# Mutating a minibinder against a DUF2203 domain-containing protein

The target is a DUF2203 domain-containing protein from unclassified Candidatus Peregrinibacteria.

Target sequence: MGKTFTLEEANRSLVFVAPVVKEIQTLWMELMTFKVNPTAEEFERYSRERTVREKLDRLKVCNGELAQVGCMLRDPIEGIVDFPSVHQEQEVFLCWRMGEEQADFWHPVEEGYDAHRVMV

Starting binder: MVYFKDYLSELKDLIKDFFKENPEFSDDEEYTLKRFIKFLKKKGLISDEKLVSKILKKIIFFYLRIFLEFFKIFRLQ

Co-folded model of the target and the binder:
Amino acid sequence: MGKTFTLEEANRSLVFVAPVVKEIQTLWMELMTFKVNPTAEEFERYSRERTVREKLDRLKVCNGELAQVGCMLRDPIEGIVDFPSVHQEQEVFLCWRMGEEQADFWHPVEEGYDAHRVMV
Amino acid sequence: MVYFKDYLSELKDLIKDFFKENPEFSDDEEYTLKRFIKFLKKKGLISDEKLVSKILKKIIFFYLRIFLEFFKIFRLQ
């Protein structure tokens, strides 16, 4: 495990992380609401492809920004982010979902027979 | 014959399921489209691969490519 977060560090990072995740959600929605005209003229088709590429390129930038913070985007659609952390000498994830005020403790599924979110 | 009330929403879900069940990526978009159409037949949504119209293939191809690129960015396989 690389960088680890305290709860305070993870919650402070949300100043940067939340806007990035919101942009990812917005870009995904825009991509998925494109109406496809299969009989469109070549210019219109080219313009559509350019717009799609620009949005995908922006998504790559957003992913890079999250990587620089050191968190993991688990669900880009629902906006769920994990922050690697340590609690009582155990490796845990602090989990945050877009719209929540702060991150909470969370255990990886593979560390137990049932993984449950643990409130901090 | 399956009748889609929310055609676009169900198509997106099927593409998501396709990549979940077939985690390897291919840069060959035409090959990936053929695999997806076979996936639809396996699911019982079409009876013959030849019945998928040229227009429907273009629509499927557009979204399939977007999902492929998106999964590559976030590694959601």
């Amino acid at each position: 495990m690389g960088k680890t977060f305290t709860l305070e560090e993870a919650n402070r990072s949300l100043v940067f992380v939340a806007p990035v995740v919101k942009e990812i959600q917005t870009l995904w929605m825009e991509l998925m609401t494109f109406k496809v005209n299969p009989t469109a003229e070549e210019f219109e088709r080219y313009s559509r492809e350019r717009t799609v590429r620009e949005k995908l390129d922006r998504l790559k930038v957003c992913n890079g920004e999250l990587a620089q913070v050191g968190c993991m985007l688990r669900d880009p659609i629902e906006g769920i982010v994990d922050f690697p952390s340590v609690h009582q000498e155990q490796e845990v994830f602090l989990c945050w979902r877009m719209g929540e005020e702060q991150a909470d403790f969370w255990h990886p599924v593979e560390e137990g027979y049932d993984a449950h979110r643990v409130m901090v | 014959m399956v009748y889609f009330k929310d055609y676009l929403s169900e198509l997106k879900d099927l593409i998501k399921d396709f990549f979940k069940e077939n985690p390897e990526f291919s840069d060959d978009e035409e090959y990936t489209l053929k695999r997806f159409i076979k996936f639809l037949k396996k699911k019982g949504l079409i009876s013959d691969e030849k019945l998928v119209s040229k227009i429907l293939k273009k629509i499927i191809f557009f979204y399939l490519r977007i999902f492929l690129e998106f999964f590559k960015i976030f590694r959601l396989q």

All structures and binding effects described here are computed, and none has been measured at the bench.

## The face of binder helix 3

The first mutant combines p.Phe67Met and p.Phe70Asn. Both binder phenylalanines lie against the target's Trp28, with Phe67 also reaching Met32 and Phe70 reaching Leu59 and Pro76. The pair is predicted to be very harmful, and no reliable pose emerges. Polar asparagine probably suits this greasy patch poorly, though the two mutations cannot be separated.

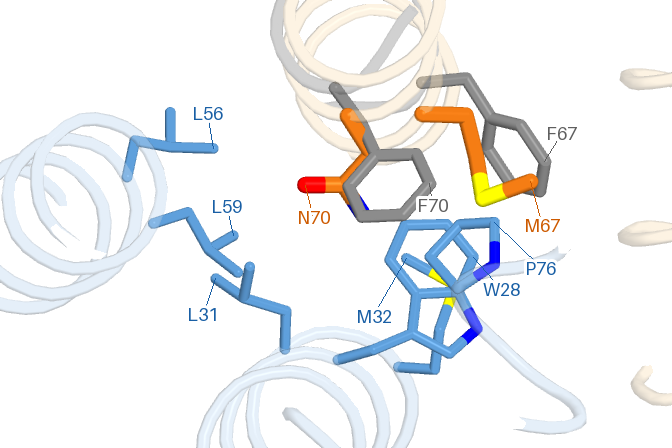
Mutations p.Phe70Asn and p.Phe67Met on the earlier pose near target Trp28, Met32 and Leu59, with old side chains gray, new ones orange and target residues blue. Dashes in these pictures mark polar contacts in a single prediction; some don't hold up in repeat predictions, and the text doesn't count them.

Next come p.Lys12Trp in helix 1 and p.Ile73Val in helix 3. Lys12 rests on the target's Met32 and hydrogen-bonds to its backbone, while Ile73 sits among target Leu56, Leu59, Lys60 and Asn63. This mutant scores far below the starting design and has no dependable placement. Losing lysine's flexible donor or shortening the isoleucine could each be responsible.

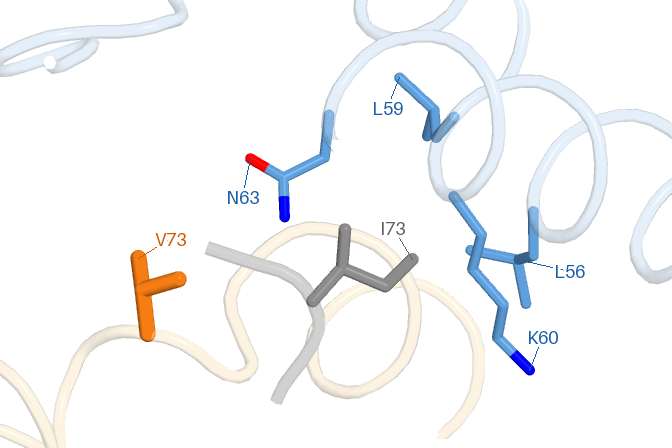
Mutation p.Ile73Val on the earlier pose, beside target Leu56, Leu59, Lys60 and Asn63.

The single mutation p.Ile66Glu replaces a side chain nestled against the target's Leu31, Met32 and Val52. Predicted binding is much worse, and the complex becomes uncertain. The likely cost is stripping water from a carboxylate among nonpolar neighbors.

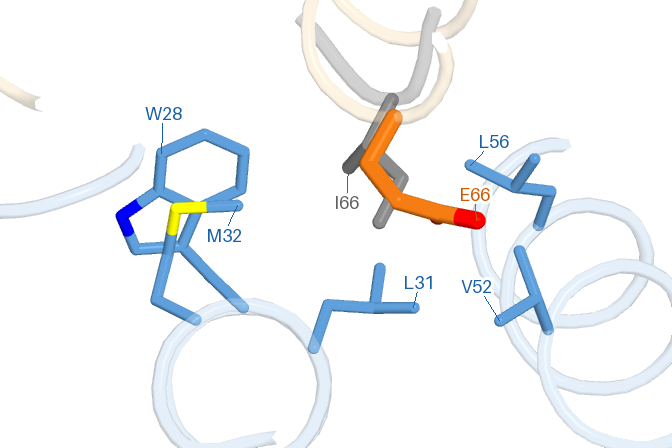
Mutation p.Ile66Glu on the earlier pose, near target Leu31, Met32 and Val52.

## The target loop around Val36

Still on the starting design, p.Leu8Gln is paired with p.Tyr63Ile. Leu8, in helix 1, has no lasting target contact; Tyr63, in helix 3, touches target Val36 and hydrogen-bonds to the backbone of Phe34. The pair is predicted to be helpful and becomes the current lead. Gln8 lies along target Lys35 and Val36 and hydrogen-bonds to the Val36 backbone, while Ile63 makes no consistent contact and binder Phe62 leaves target Val52. An amide suits exposed loop backbone, which may explain the gain, but neither mutation is tested alone.

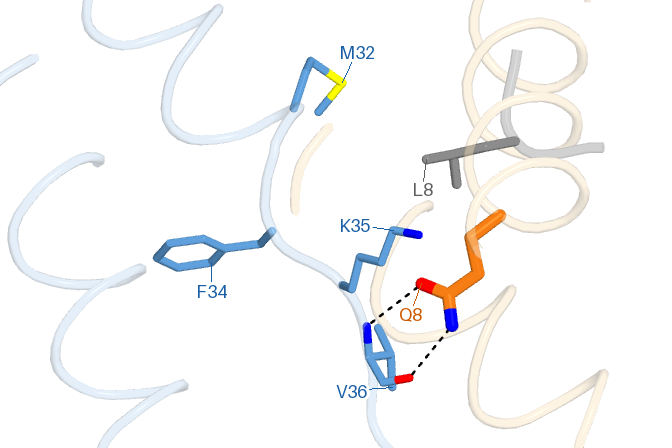
Mutation p.Leu8Gln beside target Phe34, Lys35 and Val36.

## Aromatic side chains along helix 3

Binder Phe74 fills a pocket lined by target Ile24, Leu59, Asn63, Leu73 and Pro76. With p.Phe74Val, the design scores far below the current lead. No convincing pose remains, presumably because valine is too short to fill the space.

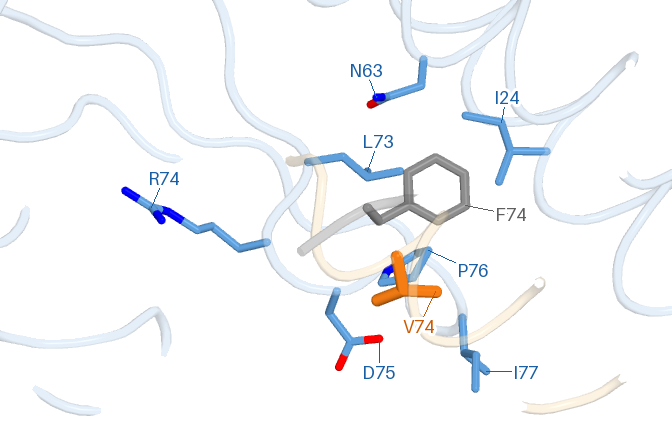
Mutation p.Phe74Val on the earlier pose, near target Ile24, Asn63, Leu73 and Pro76.

Another mutant carries p.Phe62His and p.Phe67Lys. Phe62 leans on the target's Val36 and Arg48, and Phe67 on its Trp28 and Met32. Together they are predicted to be severely harmful, leaving the binding mode unresolved. A charge on the nonpolar Trp28 patch is a plausible cause, although histidine may contribute.

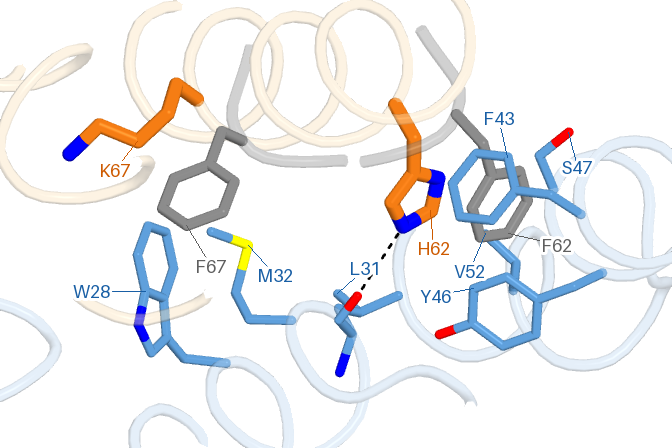
Mutations p.Phe62His and p.Phe67Lys near target Trp28, Met32, Phe43 and Val52.

The mutation p.Phe74His puts a different ring into the target's Ile24, Leu59 and Leu73 pocket. It is predicted to bind much worse, with no trustworthy pose. Histidine is smaller and more polar than phenylalanine; taken with valine, it suggests that the pocket needs both bulk and hydrophobicity.

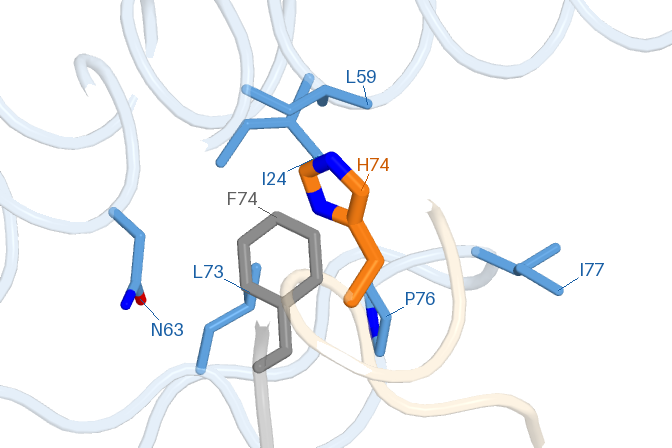
Mutation p.Phe74His on the earlier pose, among target Ile24, Leu59, Leu73 and Pro76.

Two leucines enter helix 3 with p.Ile55Leu and p.Phe70Leu. In the current lead, Ile55 touches target Pro38, and Phe70 spans target Trp28, Leu59, Pro76 and Ile77. The mutant scores far below the lead, and the binder shifts. Leu55 moves to target Ala40 and Phe43, while Leu70 keeps only Leu59 and Pro76. Binder Lys16 and Lys58 form salt bridges with target Asp75 and Glu44, respectively, but Gln8 loses the loop. The new charge pairs apparently cannot replace the lost packing and hydrogen bond.

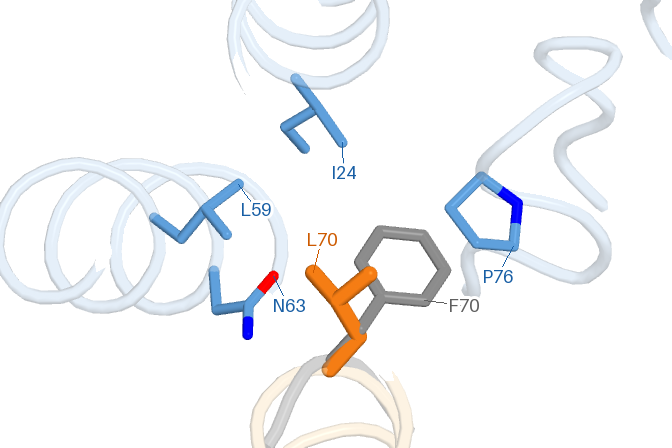
Mutation p.Phe70Leu near target Ile24, Leu59, Asn63 and Pro76, with the old binder laid onto the new pose.

## The binder's ends

The mutations p.Lys5His and p.Gln77His alter loops at opposite ends of the binder. Lys5 contacts target Lys35, and Gln77 only grazes target Asn63, Met72 and Leu73. This combination is predicted to be very harmful. The binder docks differently, with His5 against target Met29, Met32 and Thr33, a backbone hydrogen bond to Met32, and His77 out of regular contact. The contacts do not explain why such peripheral changes move the pose.

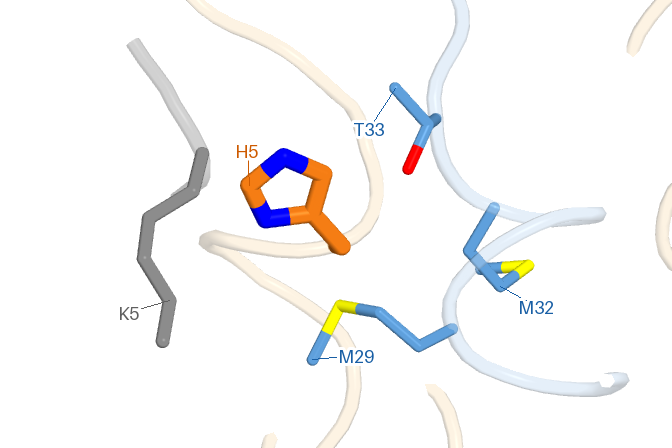
Mutation p.Lys5His near target Met29, Met32 and Thr33, with the old binder laid onto the new pose.

Alone, p.Gln77Asn shortens the terminal side chain that brushes target Asn63, Met72 and Leu73. It is predicted to be harmless, scoring about level with the lead, and is not carried forward. Asn77 hydrogen-bonds to target Asn63, but a bond at a flexible terminus probably does little more than replace one to water.

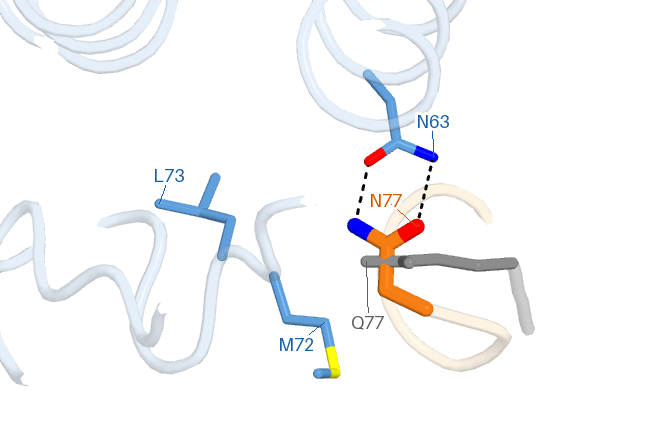
Mutation p.Gln77Asn beside target Asn63, Met72 and Leu73.

## Binder position 62 and its surroundings

One mutant joins p.Lys12Met, p.Phe62Ile, p.Glu69Ala and p.Phe70Ile. Lys12 now hydrogen-bonds to the target backbone at Met32 and Phe34. On helix 3, Phe62 meets target Val36 and Arg48, Glu69 meets Leu56, and Phe70 covers the Trp28 patch. The result scores far below the lead, without a credible pose. A donor and considerable packing surface disappear together, so no single cause can be assigned.

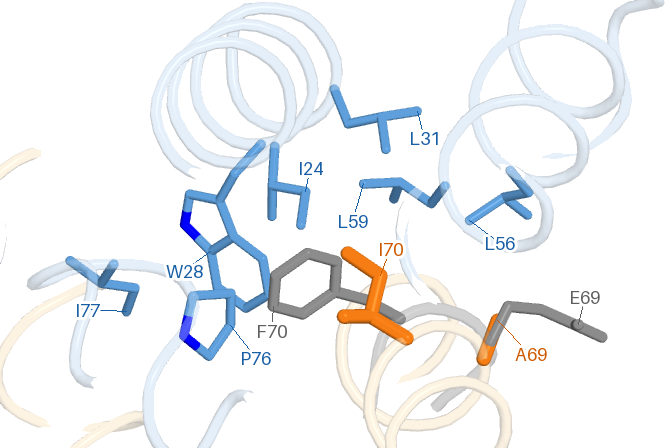
Mutations p.Phe70Ile and p.Glu69Ala near target Trp28, Leu56, Leu59 and Pro76.

The next set is p.Gln8Leu, p.Asp17Glu, p.Phe62Ala and p.Gln77Asn. Gln8 holds the target's Lys35 and Val36, Asp17 has no persistent partner, Phe62 contacts target Val36 and Arg48, and Gln77 skims the edge of the site. Binding is predicted to be much worse, with the placement in doubt. Since Asn77 is harmless alone, the lost Gln8 hydrogen bond and the truncation to Ala62 are likelier suspects.

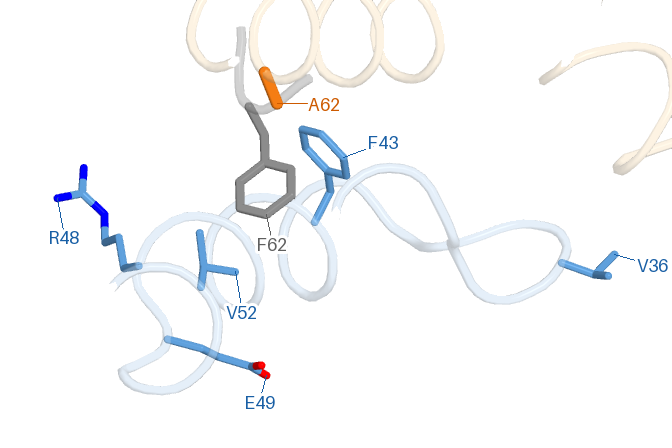
Mutation p.Phe62Ala near target Val36, Arg48, Glu49 and Val52.

By itself, p.Phe62Asp exchanges the ring against target Val36 and Arg48 for a short acid. It scores above the current lead and replaces it. Asp62 keeps the Val36 contact but shows no salt bridge in this model, so the contacts alone do not explain the gain. General attraction to the target's positive Arg48 is a possibility. The position evidently needs no ring, and the earlier losses involving it may owe much to the accompanying mutations.

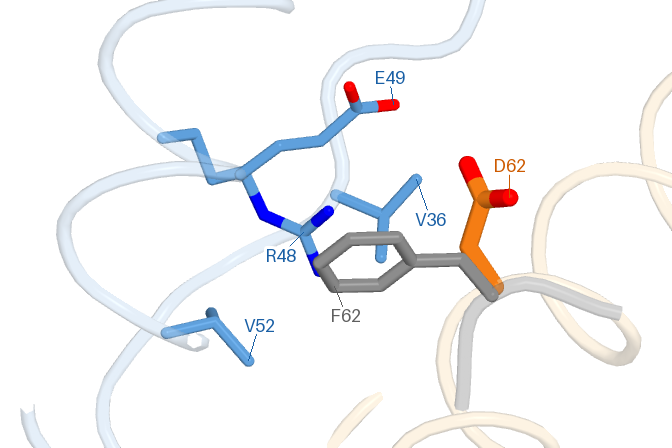
Mutation p.Phe62Asp beside target Val36, Arg48 and Glu49.

## Target Trp28 and the neighboring loop

On the new lead, p.Ser9Glu, p.Lys16Ile, p.Phe67Val and p.Leu76Pro arrive together. Of the old residues, only Phe67 consistently touches the target, at Trp28 and Met32. The set is predicted to be helpful, and all of it is carried forward. Val67 keeps both partners, Ile16 joins it on Trp28, Glu9 just brushes Met32, and binder Pro76 has no stable contact. Binder Asp62 now forms a salt bridge with target Arg48, and Ile66 gains target Phe34. A smaller residue at 67 may let the binder settle closer while Ile16 helps cover the tryptophan, but the credit belongs to the group.

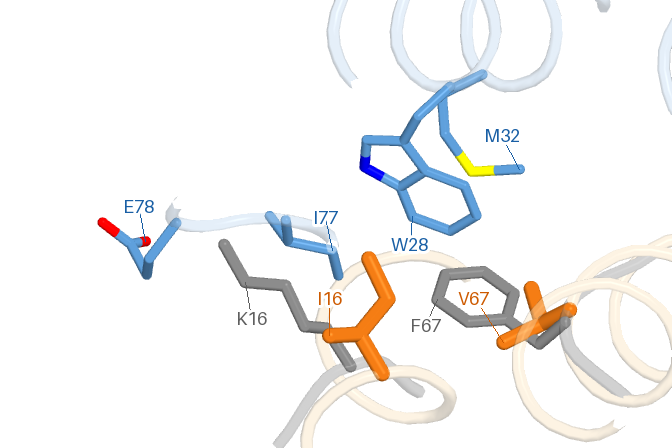
Mutations p.Phe67Val and p.Lys16Ile near target Trp28, Met32 and Ile77.

The mutation p.Gln8Asn removes a methylene from the side chain lying along target Lys35 and Val36 and bonding to the Val36 backbone. This mutant is predicted to bind worse. Asn8 retains the hydrogen bond and the Lys35 contact but no longer packs against Val36, and binder Lys58 loses target Pro38. Glutamine's length therefore seems to matter alongside its amide.

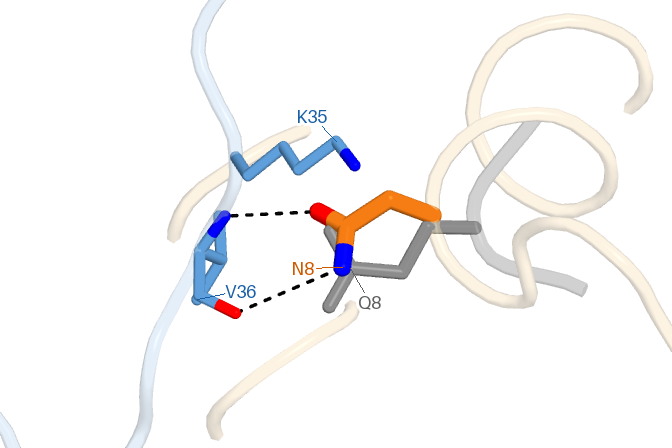
Mutation p.Gln8Asn beside target Lys35 and Val36.

A further mutant combines p.Gln8Glu, p.Ile66Val, p.Phe70Leu and p.Phe74Tyr. Gln8 grips the target loop, Ile66 meets target Leu31, Phe34 and Val52, Phe70 covers the Trp28 patch, and Phe74 occupies the Ile24 pocket. It scores far below the lead, and no pose can be assigned with confidence. Losing an amide donor, shrinking central side chains and adding a hydroxyl to a mostly nonpolar pocket could all contribute.

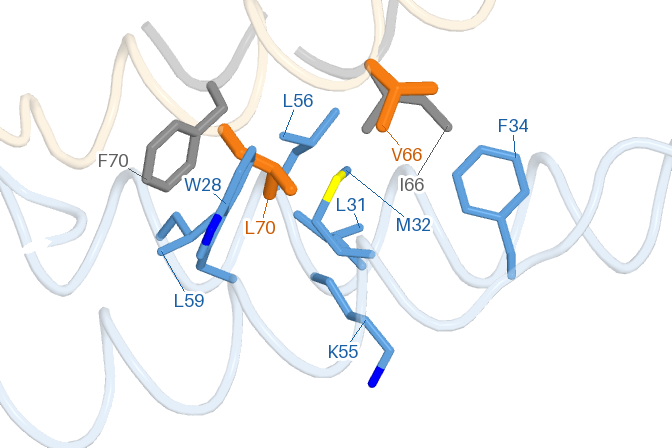
Mutations p.Ile66Val and p.Phe70Leu on the earlier pose, near target Trp28, Leu31, Phe34 and Leu59.

## What the target asks of a binder

The best design carries p.Leu8Gln, p.Ser9Glu, p.Lys16Ile, p.Phe62Asp, p.Tyr63Ile, p.Phe67Val and p.Leu76Pro. It scores far above the start, and its interface is predicted with confidence.

Final binder: MVYFKDYQEELKDLIIDFFKENPEFSDDEEYTLKRFIKFLKKKGLISDEKLVSKILKKIIFDILRIVLEFFKIFRPQ

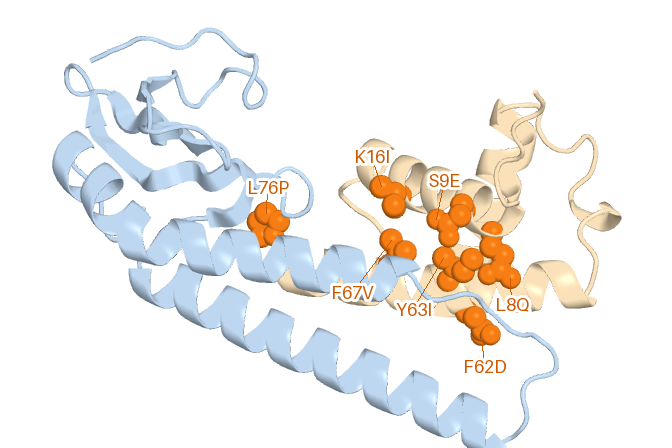
The final complex, with the target pale blue, the binder pale orange and side chains that differ from the start as orange spheres.

The predictions favor a hydrophobic stripe along binder helix 3. The clearest evidence is for nonpolar Ile66 against target Leu31, Phe34 and Val52, and large, nonpolar Phe74 in the Ile24 pocket. Phe70 and Ile73, both on target Leu59, also look worth keeping, though they change only alongside other mutations. Binder position 67 accepts a small hydrophobe, at least with Ile16 sharing target Trp28.

At the rim, the models favor polar groups with suitable reach: binder Gln8 and Lys12 for the target backbone from Met32 to Val36, and Asp62 near target Arg48. They argue against putting charge into the stripe, shrinking its phenylalanines at 70 and 74, shortening Gln8, or expecting much from an extra hydrogen bond at the binder's tail.